The target is a cyanovirin-N domain-containing protein from the fungus Fusarium. Its binding site is made mostly of loops and neighboring strands, and the binder is a helical miniprotein of 94 residues.

Target sequence: MKTTIFASAAATIIGFTSGTMANHCSWDFYEGPIFRKWLVIGSGVDDIPARCGGFWDGMNNKNFHGACGALTSTNCGKDKNGDMVINFTSLSGCNSGHVESAWWEATKNKFGAIKCK

Starting binder sequence: MTIDEMVEELVRYYDENPDASREEIRENLDEFLEAAGYKYGSQHIALIGLVAVKTKNKFAKKVVAEKGLEILPDADLSEELKKSIRDFLEKIIN

Backbone model:
Amino acid sequence: MKTTIFASAAATIIGFTSGTMANHCSWDFYEGPIFRKWLVIGSGVDDIPARCGGFWDGMNNKNFHGACGALTSTNCGKDKNGDMVINFTSLSGCNSGHVESAWWEATKNKFGAIKCK
Amino acid sequence: MTIDEMVEELVRYYDENPDASREEIRENLDEFLEAAGYKYGSQHIALIGLVAVKTKNKFAKKVVAEKGLEILPDADLSEELKKSIRDFLEKIIN
Repeated sequence: MKTTIFASAAATIIGFTSGTMANHCSWDFYEGPIFRKWLVIGSGVDDIPARCGGFWDGMNNKNFHGACGALTSTNCGKDKNGDMVINFTSLSGCNSGHVESAWWEATKNKFGAIKCK
Repeated sequence: MTIDEMVEELVRYYDENPDASREEIRENLDEFLEAAGYKYGSQHIALIGLVAVKTKNKFAKKVVAEKGLEILPDADLSEELKKSIRDFLEKIIN
């Protein structure tokens, strides 16, 4: 009577690839040291149009002293996978701390932080 | 008119007019700088920097960068950022 292998369906892997939960933030210099081009991706974000508006408002934070005040080539919306995607170009005075703060303010810390590299 | 639209228009003008004089280059630039606001700041520097990067017109690159150096002392930006911008604009000129 050992036909019940542990059918231990417990051995059944129900793992999902959790990569879909990972947020992303990166930037590269665009033209030497003066401009940065940014990519931010947020997974599982609700109400993306409002979060987009909140992100741009956060980039205008007075405590940044205008460091992120001249954003160009801007885009913010939902991609085909349902992720929130943000693109823009900034002056190089706009740094990872500014972008991470604007993300935190736009999302109310509900969808995980970003760390820009 | 957004900064992106201003950049596109100035680059198009400079690329299509390779023989434009210094005066013509400056007049066009000044019109758009005035539209970007009366107090020089990050928008004016972004406009200048992007035009200087994108135009294929080598003479216009230099004239635009010279204007950037001219307004930079009065721009409402941190001194650290101004130093980086000055170095960038000087490389374009030299």

The site includes the target's hydrophobic I34, F35 and L91, along with a loop stretch from H65 to T74 that is rich in small and polar residues. Every structure and binding effect described here is a computational prediction, not a measurement. Each trial makes one substitution in the binder and is compared with the best design so far, initially the starting sequence.

## Trial 1: V53H

The substitution is V53H, and the predicted hold on the target is looser. In the binder's third helix, valine rests against the target's E31. Histidine keeps that contact and adds a hydrogen bond to E31, so the contacts alone do not explain the loss. The bond may not repay the cost of stripping water from two polar groups. V53 stays.

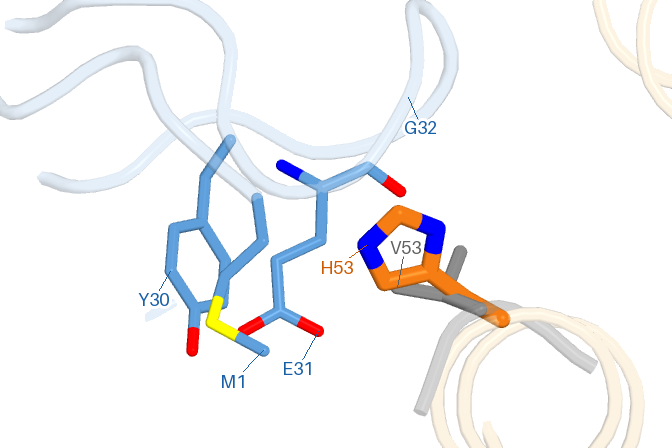
V53H, with the old side chain in gray, the new one in orange, and target residues including Y30 and E31 in blue. Each close-up shows one of several predicted models, with close polar atoms joined by dashes; only those that persist from model to model count as bonds in the text.

## Trial 2: L50M

With L50M in place, the binder is predicted to underperform the best design so far. Leucine, in helix 3, lies against the target's F35 and T72. Methionine keeps F35 and reaches Y30 but gives up T72, while the binder's D4 gains a hydrogen bond to the target's T74 backbone. In this sequence the exchange seems unfavorable, and leucine remains.

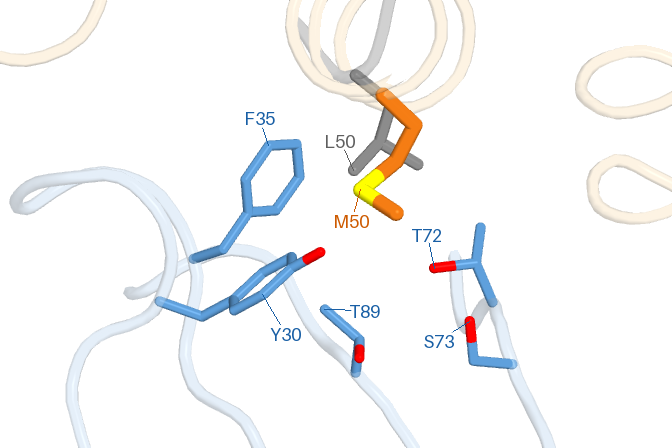
L50M among the target's Y30, F35, T72, S73 and T89.

## Trial 3: L50V

Given L50V, binding is expected to be greatly diminished. Whereas the leucine meets the target's F35 and T72, the valine variant cannot be placed reliably on the target. The shorter side chain probably fails to span the gap to those residues, so it is set aside.

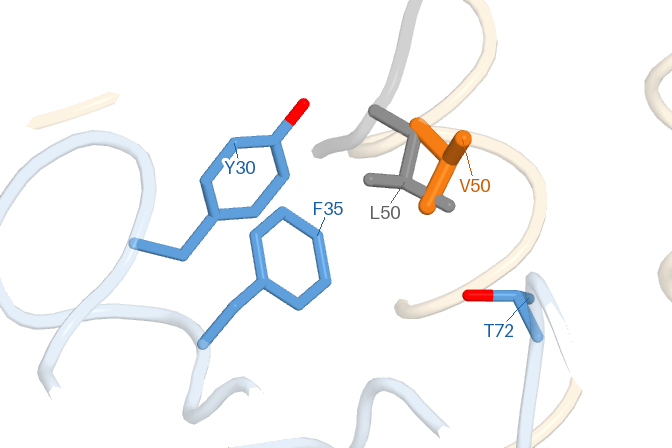
L50V with the target's Y30, F35 and T72.

## Trial 4: D4N

The D4N variant's modelled binding falls far below that of the best design so far. Aspartate, in helix 1, sits against the target's T72 and hydrogen-bonds to its S73 backbone. With asparagine, no dependable binding arrangement emerges. Since the two side chains are nearly the same size, the charged carboxylate is likely what matters. D4 is retained.

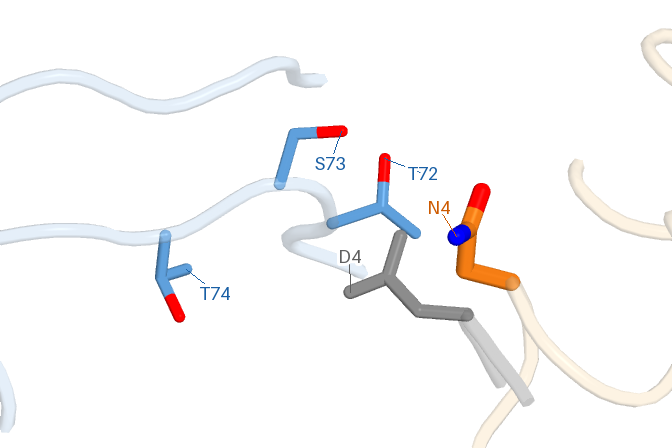
D4N beside the target's T72, S73 and T74.

## Trial 5: K39D

The substitution is K39D, and the computed hold is neither clearly tighter nor looser. This binder loop position makes no lasting contact with the target as either lysine or aspartate, which may be why even a charge reversal has so little effect. The design keeps K39.

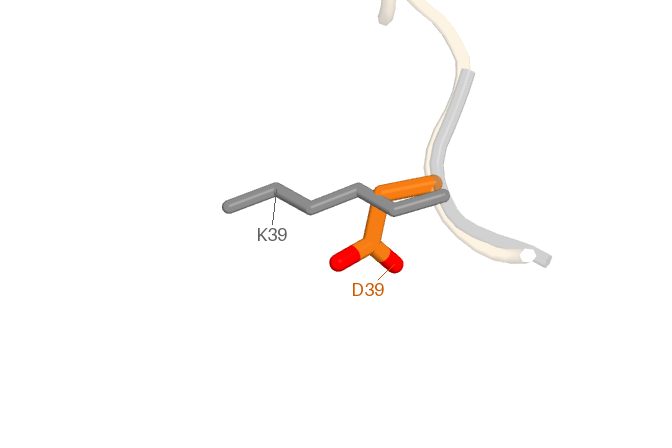
K39D, with no target residue near enough to show.

## Trial 6: S42Q

With S42Q in place, predicted binding trails the best design so far. Serine, near the start of helix 3, only grazes the target's G66, G69, A70 and L91. Glutamine hydrogen-bonds to the G66 backbone and leans on the target's A67 and L91. Confining a long, flexible side chain may cost more than these contacts return. Serine stays.

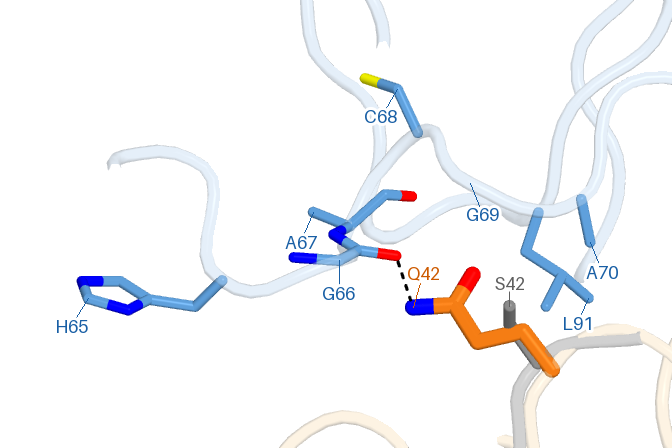
S42Q with target residues H65 through A70 and L91.

## Trial 7: I85M

Given I85M, the model expects diminished binding. Both side chains reach from helix 5 to the target's I34, so no change of partner accounts for the result. The stiffer, branched isoleucine may offer a better-shaped surface, and it is kept.

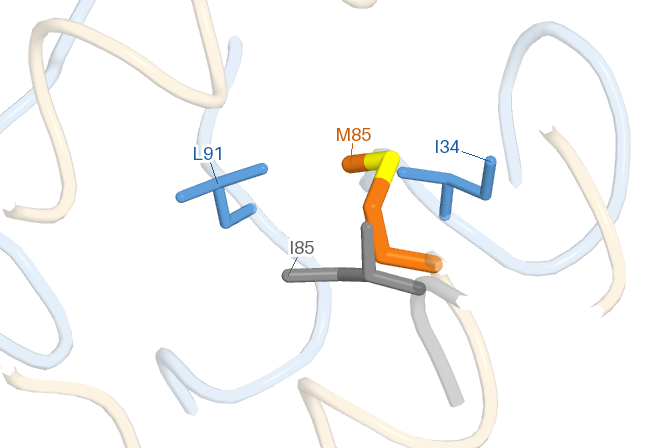
I85M near the target's I34 and L91.

## Trial 8: G49W

The G49W variant is predicted to bind far less well than the best design so far. Glycine, in helix 3, just brushes the target's F35, and the tryptophan variant has no trustworthy placement. The helix probably passes too close to the target to admit a large ring. G49 remains.

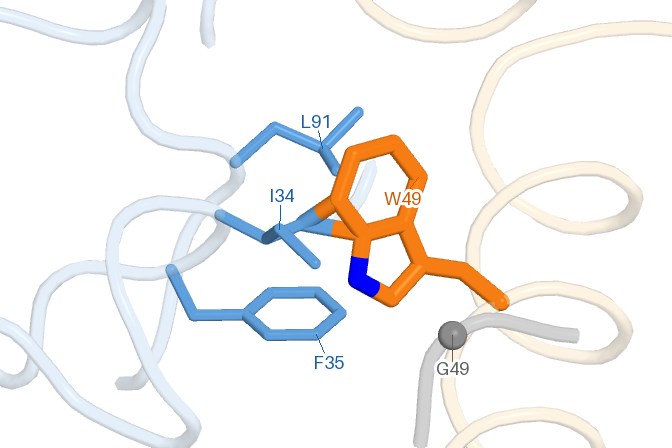
G49W with the target's I34, F35 and L91.

## Trial 9: F88I

The substitution is F88I, and the modelled hold is much looser. Phenylalanine, in helix 5, lies against the target's I34. Isoleucine touches both I34 and its neighbor P33, and the binder's I45 gains contact with the target's L91. These gains leave the loss unexplained, though a broad aromatic face may cover I34 better. F88 stays.

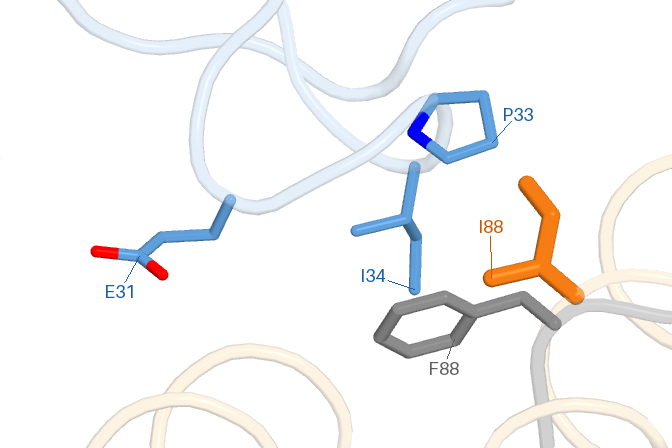
F88I beside the target's E31, P33 and I34.

## Trial 10: V7L

With V7L in place, the binder is predicted to outperform the best design so far. Neither residue at this helix 1 position contacts the target consistently, but the interface shifts elsewhere. The binder's D4 and S42 gain hydrogen bonds to the target backbone at T74 and G66, respectively. The binder's Y38 meets the target's A70, while its I3 leaves the target's T72.

Leucine may act indirectly, adjusting how the binder's helices sit together. V7L is carried forward.

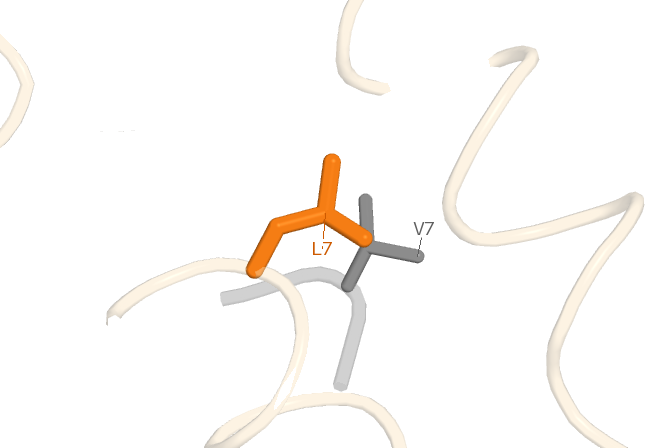
V7L, with no target residue close enough to appear.

## Trial 11: L50M

Given L50M, now alongside L7, binding is expected to improve. Methionine keeps leucine's contacts with the target's F35 and T72 and adds Y30 and T89. The binder's D4 gains a further hydrogen bond to the target's T74, and the binder's V53 reaches the target's Y30.

In trial 2, the same substitution lost T72 and fared worse. The two backgrounds differ only at binder position 7, which suggests that L7 lets methionine settle more fully into the site. A substitution's value can depend on the rest of the sequence. M50 is carried forward.

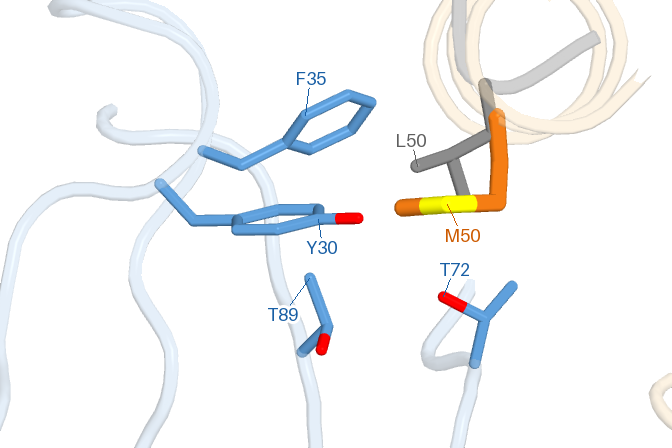
L50M among the target's Y30, F35, T72 and T89.

## Trial 12: M50E

The M50E variant's computed binding falls short of the best design so far. Glutamate still touches the target's F35 and T72, and hydrogen-bonds to T72, but loses Y30 and T89. The binder's V53 also parts from Y30. A charged group seems poorly suited to this partly aromatic patch, so methionine stays.

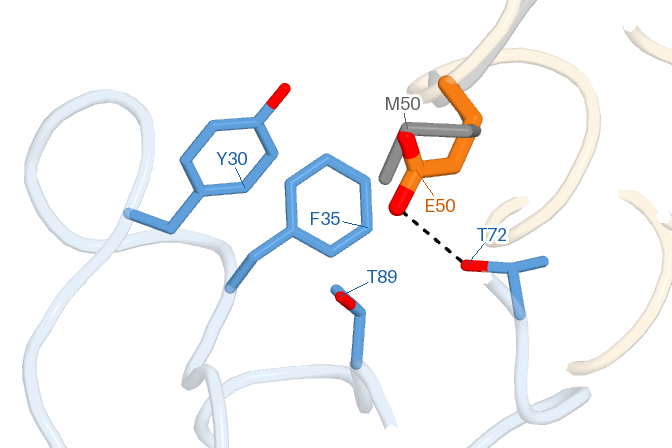
M50E with the target's Y30, F35, T72 and T89.

## Trial 13: D4I

The substitution is D4I, and the predicted hold is far looser. By now aspartate rests on the target's T72 and hydrogen-bonds to the S73 and T74 backbone and the T74 side chain. An isoleucine side chain can form none of these bonds, and the variant's position on the target is uncertain. Like D4N, this points to a need for the carboxylate, which is retained.

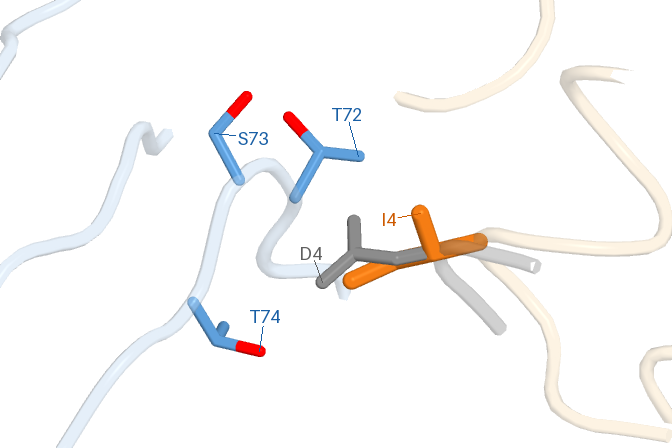
D4I near the target's T72, S73 and T74.

## Trial 14: N28A

With N28A in place, predicted binding roughly matches the best design so far. The position lies in helix 2, and neither asparagine nor alanine engages the target steadily, so the amide appears to contribute little. With no clear gain, N28 is left as it is.

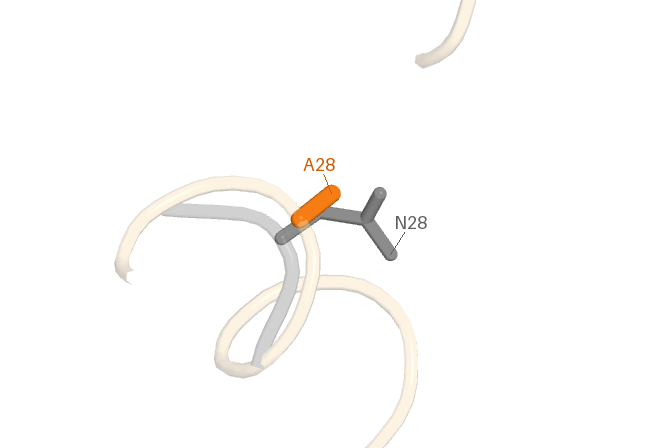
N28A, with no target residue within drawing range.

## Trial 15: G49V

Given G49V, the model expects sharply diminished binding. Where glycine skims the target's F35, valine presses on both I34 and F35. The binder's L7 also gains the target's T72, and its L81 gains the target's I34 and L91. However, the binder's Y38, S42 and Q43 lose their respective contacts with the target's A70, G66 and G69.

Added bulk probably levers the start of helix 3 off that loop, in keeping with the tryptophan result. Glycine is kept.

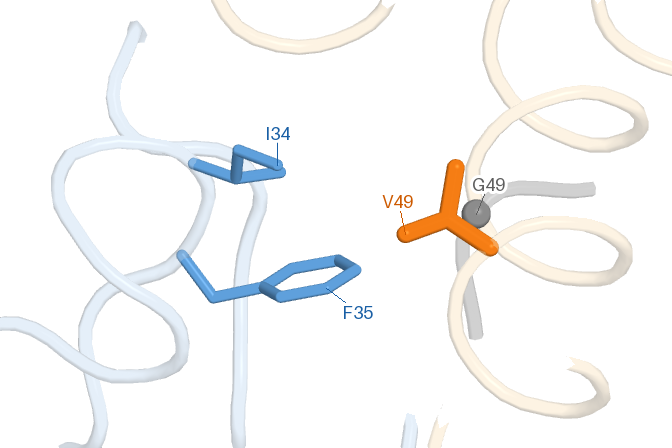
G49V beside the target's I34 and F35.

## Trial 16: L47T

The L47T variant's modelled binding underperforms the best design so far. Leucine, in helix 3, sits against the target's A70, which the shorter, more polar threonine scarcely reaches. A new contact between the binder's Y40 and the target's H65 apparently does not make up for the lost hydrophobic cover. L47 stays.

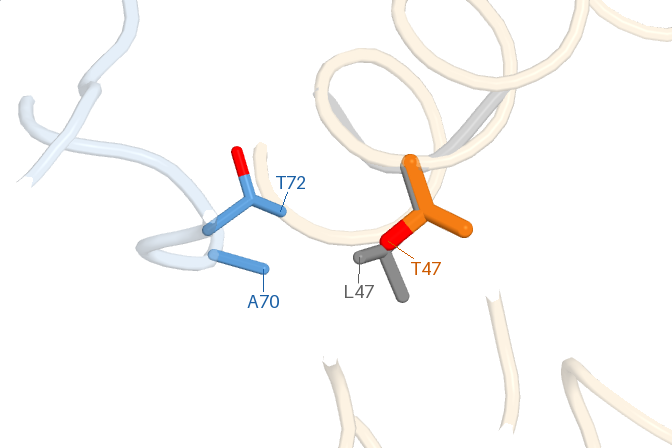
L47T with the target's A70 and T72.

## Trial 17: G41L

The substitution is G41L, and the computed hold is tighter. Neither glycine nor leucine keeps contact with the target from this position at the start of helix 3, but the adjacent Y40 now meets the target's H65. That contact also appeared with L47T, so it does not guarantee a gain. Leucine favors a helix more than glycine does and may steady this part of the binder. G41L is carried forward.

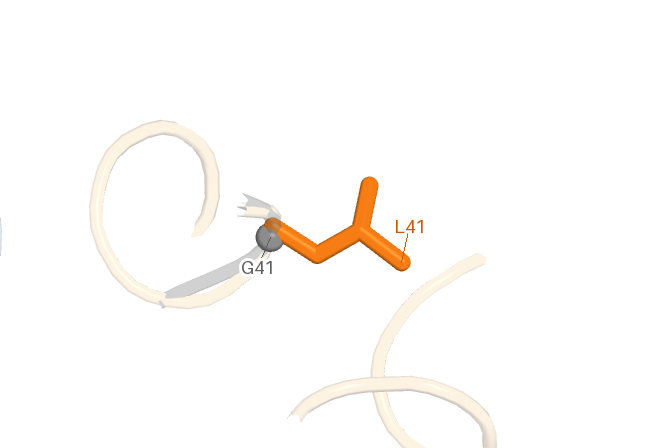
G41L, with no target residue near enough to show.

## Trial 18: L7F

With L7F in place, the binder is predicted to fall behind the best design so far. Leucine lightly touches the target's T72, whereas phenylalanine has no persistent target contact. The binder's D4 loses its packing against the target's T72 and S73 and its hydrogen bond to the S73 backbone. The larger ring may displace helix 1, making leucine a better size than either valine or phenylalanine. L7 remains.

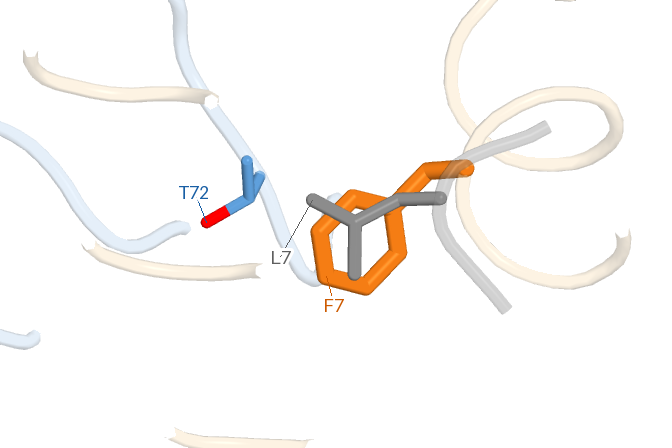
L7F near the target's T72.

## What this target wants from a binder

The best design overall combines V7L, G41L and L50M. It is predicted to bind far better than the start, and its interface is modelled with confidence.

Final binder sequence: MTIDEMLEELVRYYDENPDASREEIRENLDEFLEAAGYKYLSQHIALIGMVAVKTKNKFAKKVVAEKGLEILPDADLSEELKKSIRDFLEKIIN

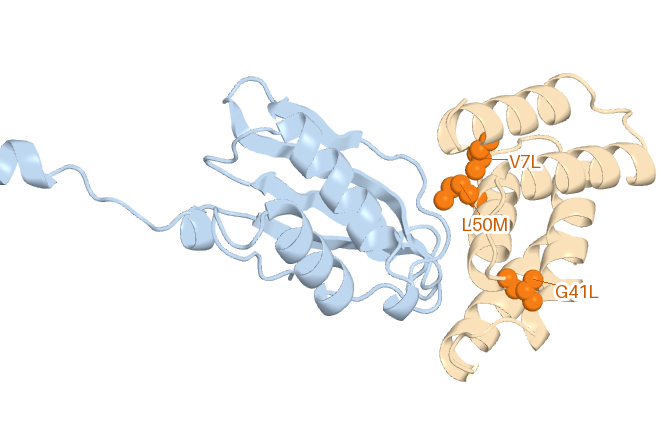
The whole final complex, with the target in pale blue, the binder in pale orange, and the side chains that differ from the start as orange spheres.

The predictions favor a polar anchor combined with closely fitted hydrophobic packing. The anchor is aspartate at binder position 4, hydrogen-bonded to the target's S73 and T74. In helix 3, they favor methionine at 50 against the target's Y30, F35, T72 and T89, when leucine occupies binder position 7. The same helix does best with serine at 42 by the target's G66, leucine at 47 on its A70, glycine at 49 by its F35, and valine at 53 on its Y30 and E31. In helix 5, isoleucine at 85 and phenylalanine at 88 cover the target's I34. The binder's leucines at 7 and 41 appear to support the interface indirectly.

The predictions argue most strongly against removing the carboxylate at binder position 4, adding bulk at 49, shortening 50 or giving up the aromatic ring at 88. They also disfavor the more polar replacements tried at 47, 50 and 53. At this site, an extra contact or hydrogen bond often accompanies weaker predicted binding, so each substitution is best judged by the fit of the whole interface.